Side chains at the interface of a nanobody and a histidine kinase

The target is a histidine kinase from Oscillospiraceae, possibly just one domain of it, with this sequence: MDTAIKDGDFQTNGSGLPVRISGAQELLQRVMFRLTVKKGSFFYDQQLGSRLYTLKGSYGNREALSETAMQMVREALKPMAEVTPLGVRAGMTGPDQLSLTVSLLADRKQMELEVLI

The starting binder is a nanobody (VHH) of 122 residues: QVQLQESGGGLVQAGGSLRLSCAASGNLFGVLATGWYRQAPGKEREFVAGILFTGKLYYADSVKGRFTISRDNAKNTVYLQMNSLKPEDTAVYYCAVHKLVSARIGAGKYYWGQGTQVTVSS

Predicted structure:
Amino acid sequence: MDTAIKDGDFQTNGSGLPVRISGAQELLQRVMFRLTVKKGSFFYDQQLGSRLYTLKGSYGNREALSETAMQMVREALKPMAEVTPLGVRAGMTGPDQLSLTVSLLADRKQMELEVLI
Amino acid sequence: QVQLQESGGGLVQAGGSLRLSCAASGNLFGVLATGWYRQAPGKEREFVAGILFTGKLYYADSVKGRFTISRDNAKNTVYLQMNSLKPEDTAVYYCAVHKLVSARIGAGKYYWGQGTQVTVSS
């Protein structure tokens, strides 16, 4: 399991020195962009992003929330032929903060990303 | 934390050329776009040119055909080639990085360089 993104934060090299982006990290960046940018809000490309932001405040039925989130993830990642979304698990990481754990298959490897709303 | 170092500004006669450089360092994971902005005295800062994480290039209408943005990923440096300069191009030019600092929705942040003065005399 790739843990480059954990608890909604990026791993940094603690020295502040430049970090080269590898192939796996490059893929994770593109997925992260498409899930975390609010669809319609990016000046350069209005189709980039996801509708996941609309789920804020939707804490009731986690199974229904996970199914709705999965549909939004599929929509956002549709342009990326190299990844296949496998599922979304919803949880709470604090007061009024929704955590979505997105599982995906990329290059025959399973990986997970966390998105916070 | 992203640090940006600009260079290449100066005084040039109308019709001349300058090449600006912006070297980026620090945590460069999550950069959506890198670009150039400018601010003339008494005016709002305005977009000049940008390059997206996809490689797509954007230019303000006022500089199309005269300015070229490019990137050297090995050096983490973005360049602005400015040709056919006009007195109206006189401004402080800022390099900016638009970066997501976390996987929280809405976590975009701009990092700015110190700016470099470009003065175009007639």
């Amino acid at each position: 399991m790739d843990t480059a993104i954990k608890d909604g934060d990026f791993q940094t090299n603690g020295s502040g020195l430049p970090v080269r982006i590898s192939g796996a990290q490059e893929l994770l960046q593109r997925v992260m962009f498409r899930l975390t940018v609010k669809k319609g809000s990016f000046f350069y490309d209005q189709q980039l992003g996801s509708r996941l932001y609309t789920l804020k405040g939707s804490y009731g039925n986690r199974e229904a929330l996970s199914e709705t989130a999965m549909q939004m993830v599929r929509e956002a990642l549709k342009p990326m032929a190299e990844v296949t979304p496998l599922g979304v698990r919803a949880g709470m990481t604090g007061p009024d903060q929704l955590s979505l754990t997105v599982s995906l298959l990329a290059d025959r490897k399973q990986m997970e990303l966390e998105v916070l709303i | 934390q992203v640090q940006l170092q600009e260079s290449g500004g100066g005084l040039v006669q109308a019709g001349g050329s300058l090449r600006l450089s912006c070297a980026a360092s620090g945590n460069l994971f999550g950069v959506l776009a890198t670009g150039w902005y400018r601010q003339a005295p008494g005016k709002e800062r305005e977009f000049v040119a940008g390059i997206l994480f996809t490689g797509k290039l954007y230019y303000a209408d006022s500089v199309k055909g005269r300015f070229t943005i490019s990137r050297d990923n090995a050096k983490n440096t973005v360049y602005l080639q400015m040709n056919s300069l006009k007195p109206e191009d006189t401004a402080v030019y800022y390099c900016a990085v638009h970066k997501l600092v976390s996987a929280r929705i809405g976590a975009g942040k701009y990092y700015w360089g110190q700016g470099t003065q470009v003065t175009v005399s007639s």

Numbering runs sequentially along each chain and follows no antibody scheme. All structures and outcomes here are computed, not measured: a change in binding means a change in how favorably the modelled interface is judged.

The site combines the target's helical stretch from Q29 to T36, a loop bearing F42 and Y44, a strand around L116, and a patch around F10. In the starting nanobody, F29 of CDR1 rests on that patch, while L32 meets the target's F33, V37 and F42. From CDR2, L52 and Y58 lie against the Y44 loop and F53 against the helix. In CDR3, L100 contacts the helix, and A103 and I105 pair their backbones with the target's L116. Each mutant is made from, and compared with, the current lead, initially this starting design.

The first mutant combines N27->G and F29->R in CDR1, and the predicted effect is negative. The binder's N27 only grazes the target's T12, but F29 lies against the target's I5, F10, I21, Q25 and Q29. The mutant cannot be placed reliably, so its contacts are unknown. A charged arginine probably suits this partly greasy patch poorly, though the glycine may also contribute.

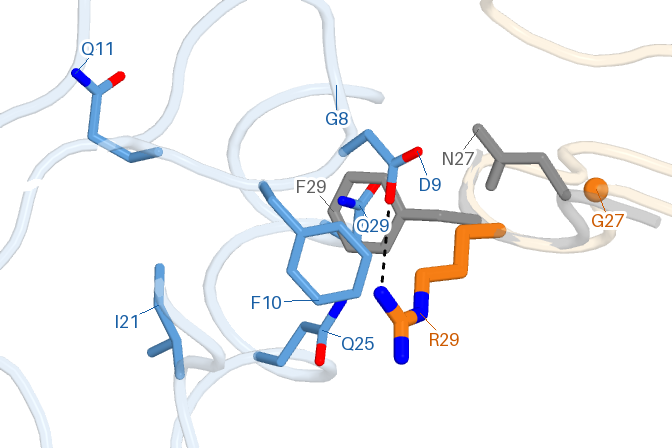
F29->R and N27->G near the target's F10, I21 and Q29, with old side chains gray, new ones orange and target residues blue. In every panel, a dashed line is a polar contact in that particular model; the text follows the consensus of the predictions, so the two can differ.

L52->R in CDR2 has a negative predicted effect. The leucine sits against the target's F42 and Y44, and with arginine no trustworthy complex emerges. These aromatic rings may prefer a compact hydrocarbon neighbor to a long, charged one.

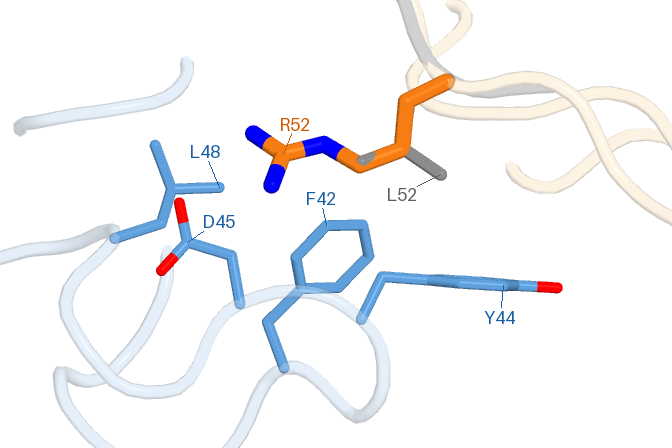
L52->R laid onto the earlier pose, beside the target's F42, Y44, D45 and L48.

For F29->G in CDR1 with S102->T in CDR3, the prediction is negative, and the binding geometry is uncertain. Glycine removes the ring that covers the target's F10 patch, whereas the binder's S102 only brushes the target's G8, D9, F10 and M32. The lost ring is the likelier cause, but the pair cannot be separated.

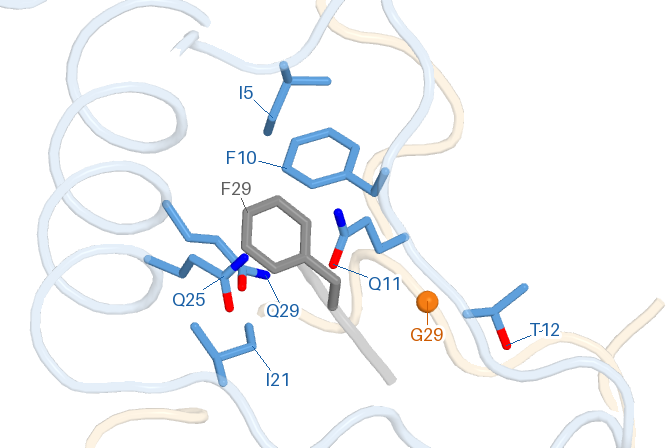
F29->G among the target's I5, F10, I21, Q25 and Q29.

Pairing G26->A with F29->L in CDR1 gives a predicted effect that is about neutral. The binder's position 26 gives up faint contact with the target's G16 and P18, and the leucine only skims the target's Q29. Keeping position 29 hydrophobic may be enough, although the contacts do not explain why losing so many costs so little. The current lead stands.

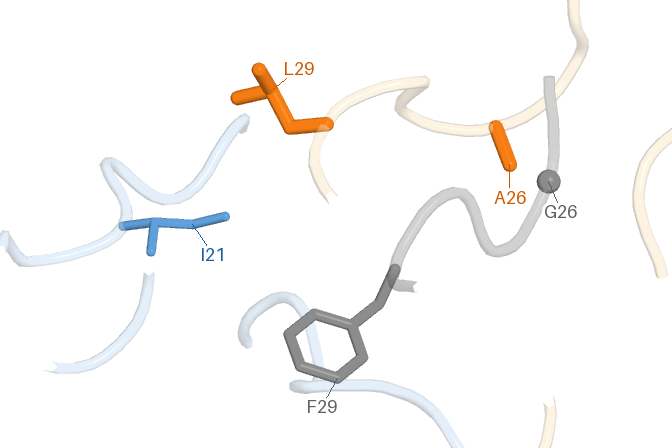
F29->L and G26->A, with the old binder laid onto the new pose and the target's I21 drawn.

The predicted effect of L32->G in CDR1 plus V101->G in CDR3 is negative, with no dependable placement on the target. The binder's L32 fills space between the target's F33, V37 and F42, while V101 lightly touches the target's D9 and F10. Two glycines could both leave a hydrophobic gap and loosen the loops.

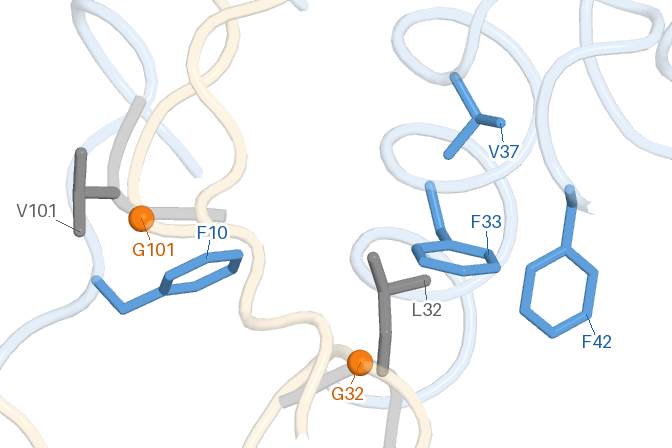
L32->G and V101->G near the target's F10, F33, V37 and F42.

L52->F in CDR2 comes out negative in the prediction. As with arginine, the leucine's fit against the target's F42 and Y44 gives way to an unresolved arrangement. Phenylalanine is hydrophobic too, so size and shape seem to matter here.

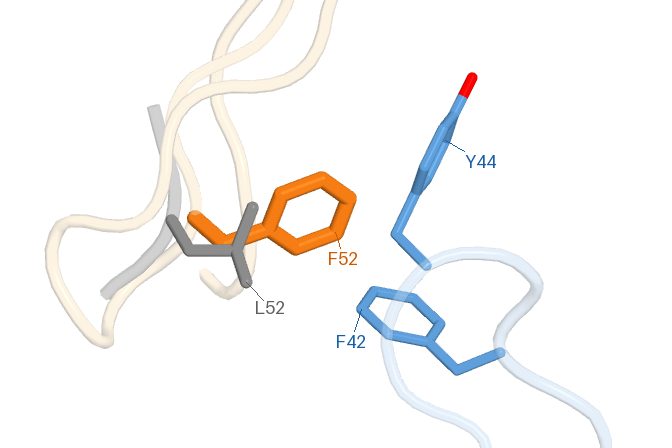
L52->F beside the target's F42 and Y44.

With F29->K alone in CDR1, the predicted effect is negative and the docking is unreliable. This time the loss belongs to position 29. Together with the arginine, glycine and leucine mutants, it suggests that the target's patch around I5, F10 and I21 favors a sizeable, uncharged side chain.

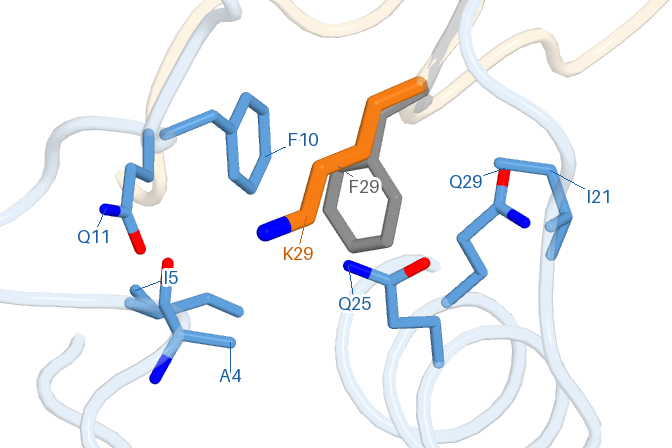
F29->K laid onto the earlier pose, near the target's I5, F10, I21 and Q29.

V31->Q in CDR1 and Y58->D in CDR2 together have a negative predicted effect and leave the complex ill-defined. The binder's V31 is marginal, just reaching the target's Q29 and F33, but Y58 lies against the target's Y44 and hydrogen bonds to its backbone. Aspartate lacks the ring and brings negative charge near the target's D45, a plausible but unisolated cause.

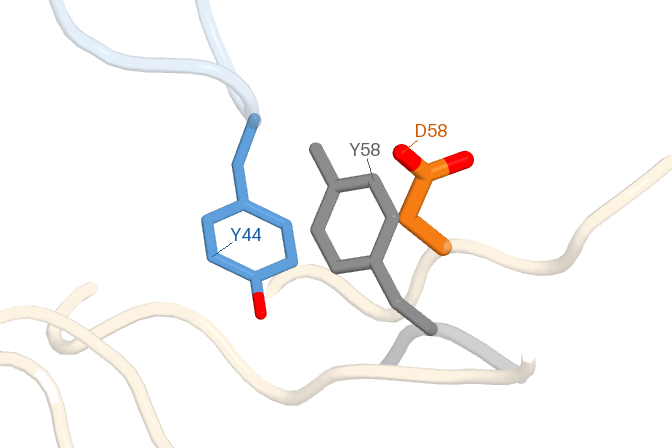
Y58->D beside the target's Y44.

For G26->I and G30->F in CDR1, the predicted effect is strongly positive. The binder's G30 offers only a backbone hydrogen bond to the target's Q29, whereas the new phenylalanine nestles against the target's F10, I21 and Q29. The neighboring F29 leaves F10 and Q29 for the target's E26, and the binder's Y58 loses its bond to the Y44 backbone. Position 26 trades its faint contacts for none that persist. The new ring may cover the patch better, but isoleucine could help by shaping the loop, so the credit goes to the pair. Both are carried forward in the current lead.

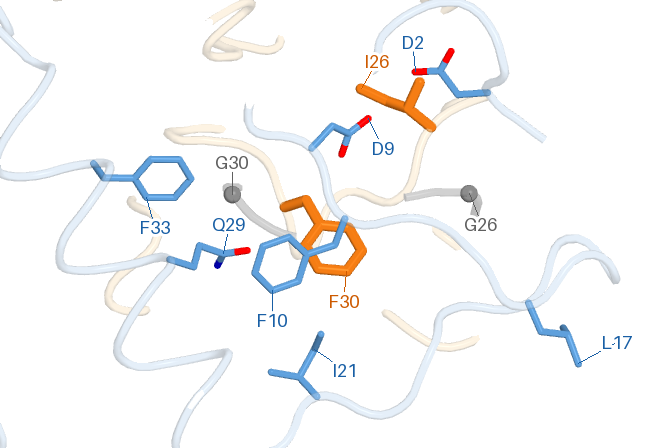
G30->F and G26->I near the target's F10, L17, I21, Q29 and F33.

Y58->F in CDR2 with V101->L in CDR3 yields a negative predicted effect. In the current lead, Y58 contacts the target's Y44 and hydrogen bonds to D45. Phenylalanine keeps Y44 and adds F42, but has no hydroxyl for that bond. Leucine loses the valine's light touch on the target's D7, while the binder's A103 gains the target's M32. The missing hydroxyl may matter, though either substitution could be responsible.

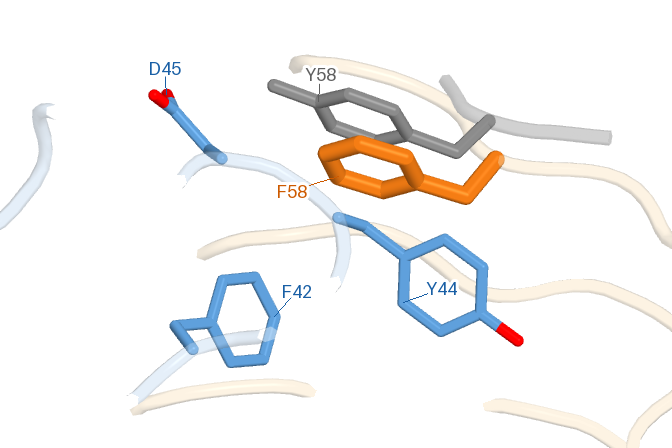
Y58->F beside the target's F42, Y44 and D45.

G108->F in CDR3 has a large positive predicted effect. The glycine makes no lasting contact, while the ring settles onto the target's F33, T36 and V37. Elsewhere, the binder's Y58 gains the target's F42, L100 gains T36, and A103 gains D7. The ring probably buries spare nonpolar surface beside the spot already held by the binder's L32. This single substitution joins the current lead.

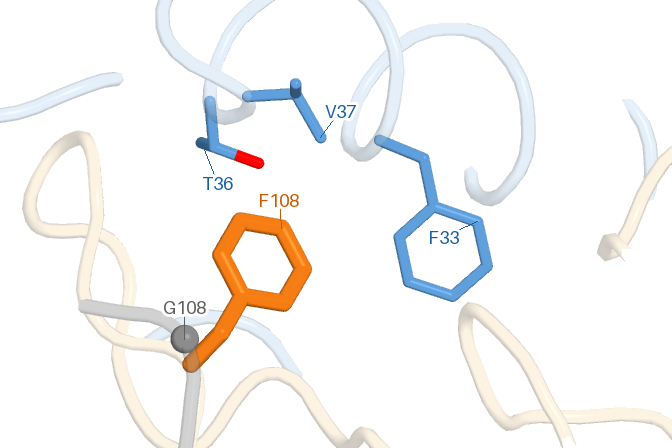
G108->F against the target's F33, T36 and V37.

The predicted effect of G106->F, also in CDR3, is strongly negative. The backbone hydrogen bond from this position to the target's T36 survives, and the ring reaches the target's K38 and Y53. However, the binder's A103 loses the target's D7 and I105 loses V115. The ring may crowd I105, which uses the same K38 and Y53 surface, or the loop may need glycine's backbone freedom. Added contacts do not guarantee a better interface.

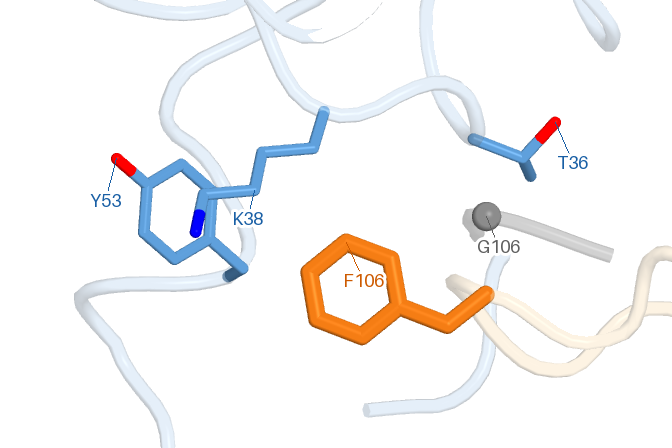
G106->F near the target's T36, K38 and Y53.

L32->T in CDR1 is sharply negative in the prediction. Leucine presses against the target's F33 and V37, but the shorter, more polar threonine hardly reaches F33. The binder's F108 also loses the target's F33, its L52 loses L48, and its Y58 loses F42, though Y58 regains the bond to the Y44 backbone. In keeping with the earlier glycine mutant, leucine seems to support a whole hydrophobic cluster.

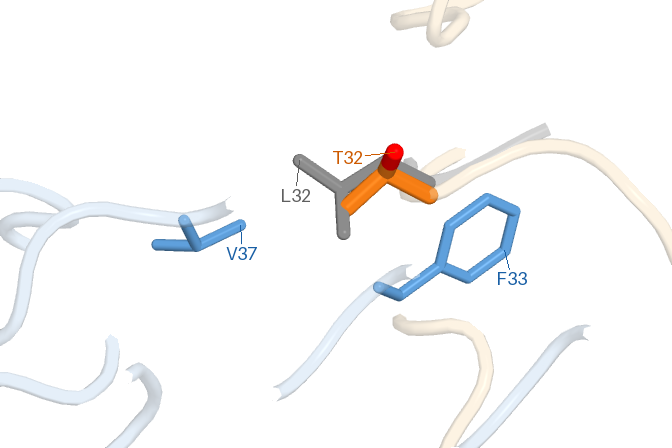
L32->T beside the target's F33 and V37.

V101->P in CDR3 brings a large negative predicted effect. Valine merely grazes the target's D7, whereas proline contacts the target's I5, F10 and F33. The binder's L32 gains the target's F42, and its F47 and H98 gain F43, but L52 loses the target's L48, Y58 loses F42 and L100 loses G8. Such scattered changes suggest that proline's rigid backbone shifts how the nanobody sits.

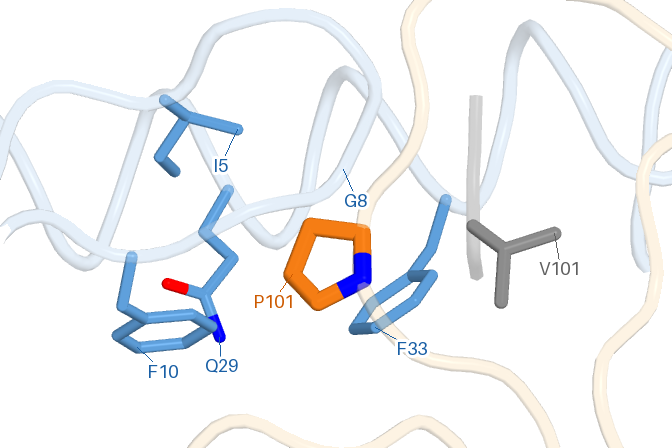
V101->P, with the old binder laid onto the new pose, near the target's I5, G8, F10, Q29 and F33.

When Y58->F in CDR2 is combined with L100->K in CDR3, the predicted effect is negative. Phenylalanine retains the tyrosine's contacts with the target's F42 and Y44 and adds D45. Lysine retains the leucine's contacts with the target's G8, M32 and T36, adds F33 and hydrogen bonds to T36. The binder's N27 also reaches the target's P18. These contacts do not explain the decline. Partly burying a charge may be costly, but Y58->F is not tested alone.

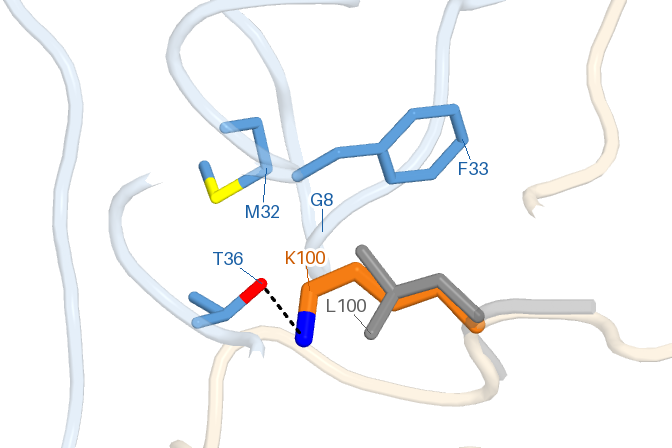
L100->K near the target's G8, M32, F33 and T36.

On its own, L100->T in CDR3 has a negative predicted effect. Threonine contacts the target's F33 in place of G8, M32 and T36, and the binder's F53 loses the target's R34. Threonine appears too short for this space and lysine perhaps too polar, leaving leucine the best match tried.

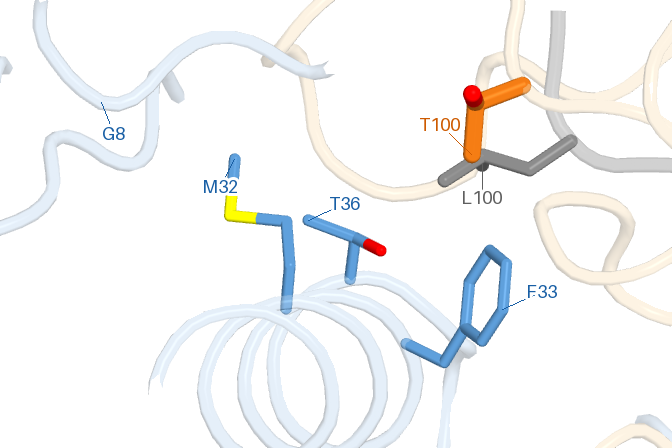
L100->T near the target's G8, M32, F33 and T36.

L52->R in CDR2, now made in the current lead, again gives a negative predicted effect. Here the contacts can be read: the leucine touches the target's F42 and L48, and arginine keeps only F42, while the binder's N27 gains the target's P18. As before, this spot seems to suit a compact nonpolar side chain.

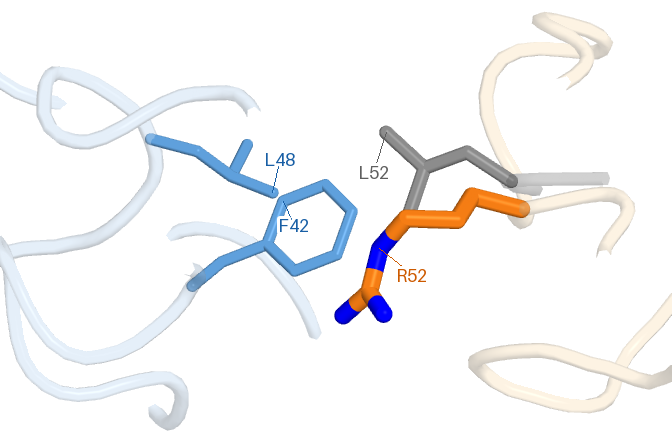
L52->R beside the target's F42 and L48.

The best design overall carries G26->I, G30->F and G108->F. Its interface is modelled with confidence, and its predicted binding is far better than that of the start. Its sequence is: QVQLQESGGGLVQAGGSLRLSCAASINLFFVLATGWYRQAPGKEREFVAGILFTGKLYYADSVKGRFTISRDNAKNTVYLQMNSLKPEDTAVYYCAVHKLVSARIGAFKYYWGQGTQVTVSS

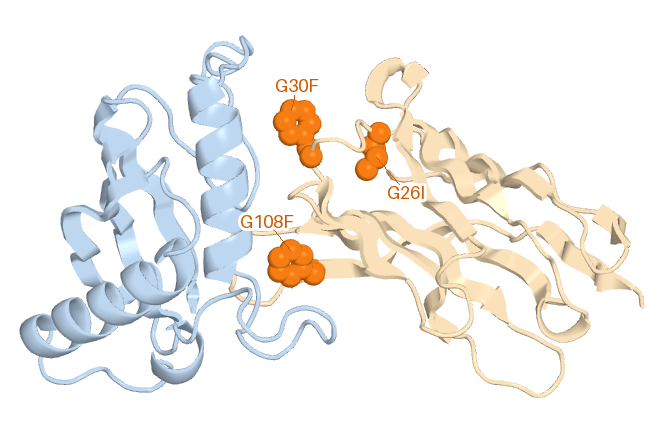
The whole final complex, with the target pale blue, the binder pale orange and the side chains that differ from the start as orange spheres.

For this target, the predictions favor nonpolar side chains of the right size. They favor phenylalanine at binder position 108, over the target's F33, T36 and V37, and phenylalanine at 30, against the target's F10, though the latter is tested only alongside I26. Leucine is preferred at binder position 32 for the target's F33 and V37, at 52 for F42 and L48, and at 100 for M32 and T36. The binder's position 29 seems best kept hydrophobic, and its 58 as tyrosine beside the target's F42 and Y44, although 58 is never changed alone. The binder's F47, F53, A103, R104 and I105 also carry the modelled interface but are not varied, with A103 and I105 bonding through their backbones to the target's L116.

On the binder, the predictions disfavor positive charge at 29, 52 and possibly 100, smaller or more polar residues at 32 and 100, phenylalanine at 52 or 106, and proline at 101. A new ring is favored where it covers free hydrophobic surface and leaves the CDR3 contacts along the target's strand intact.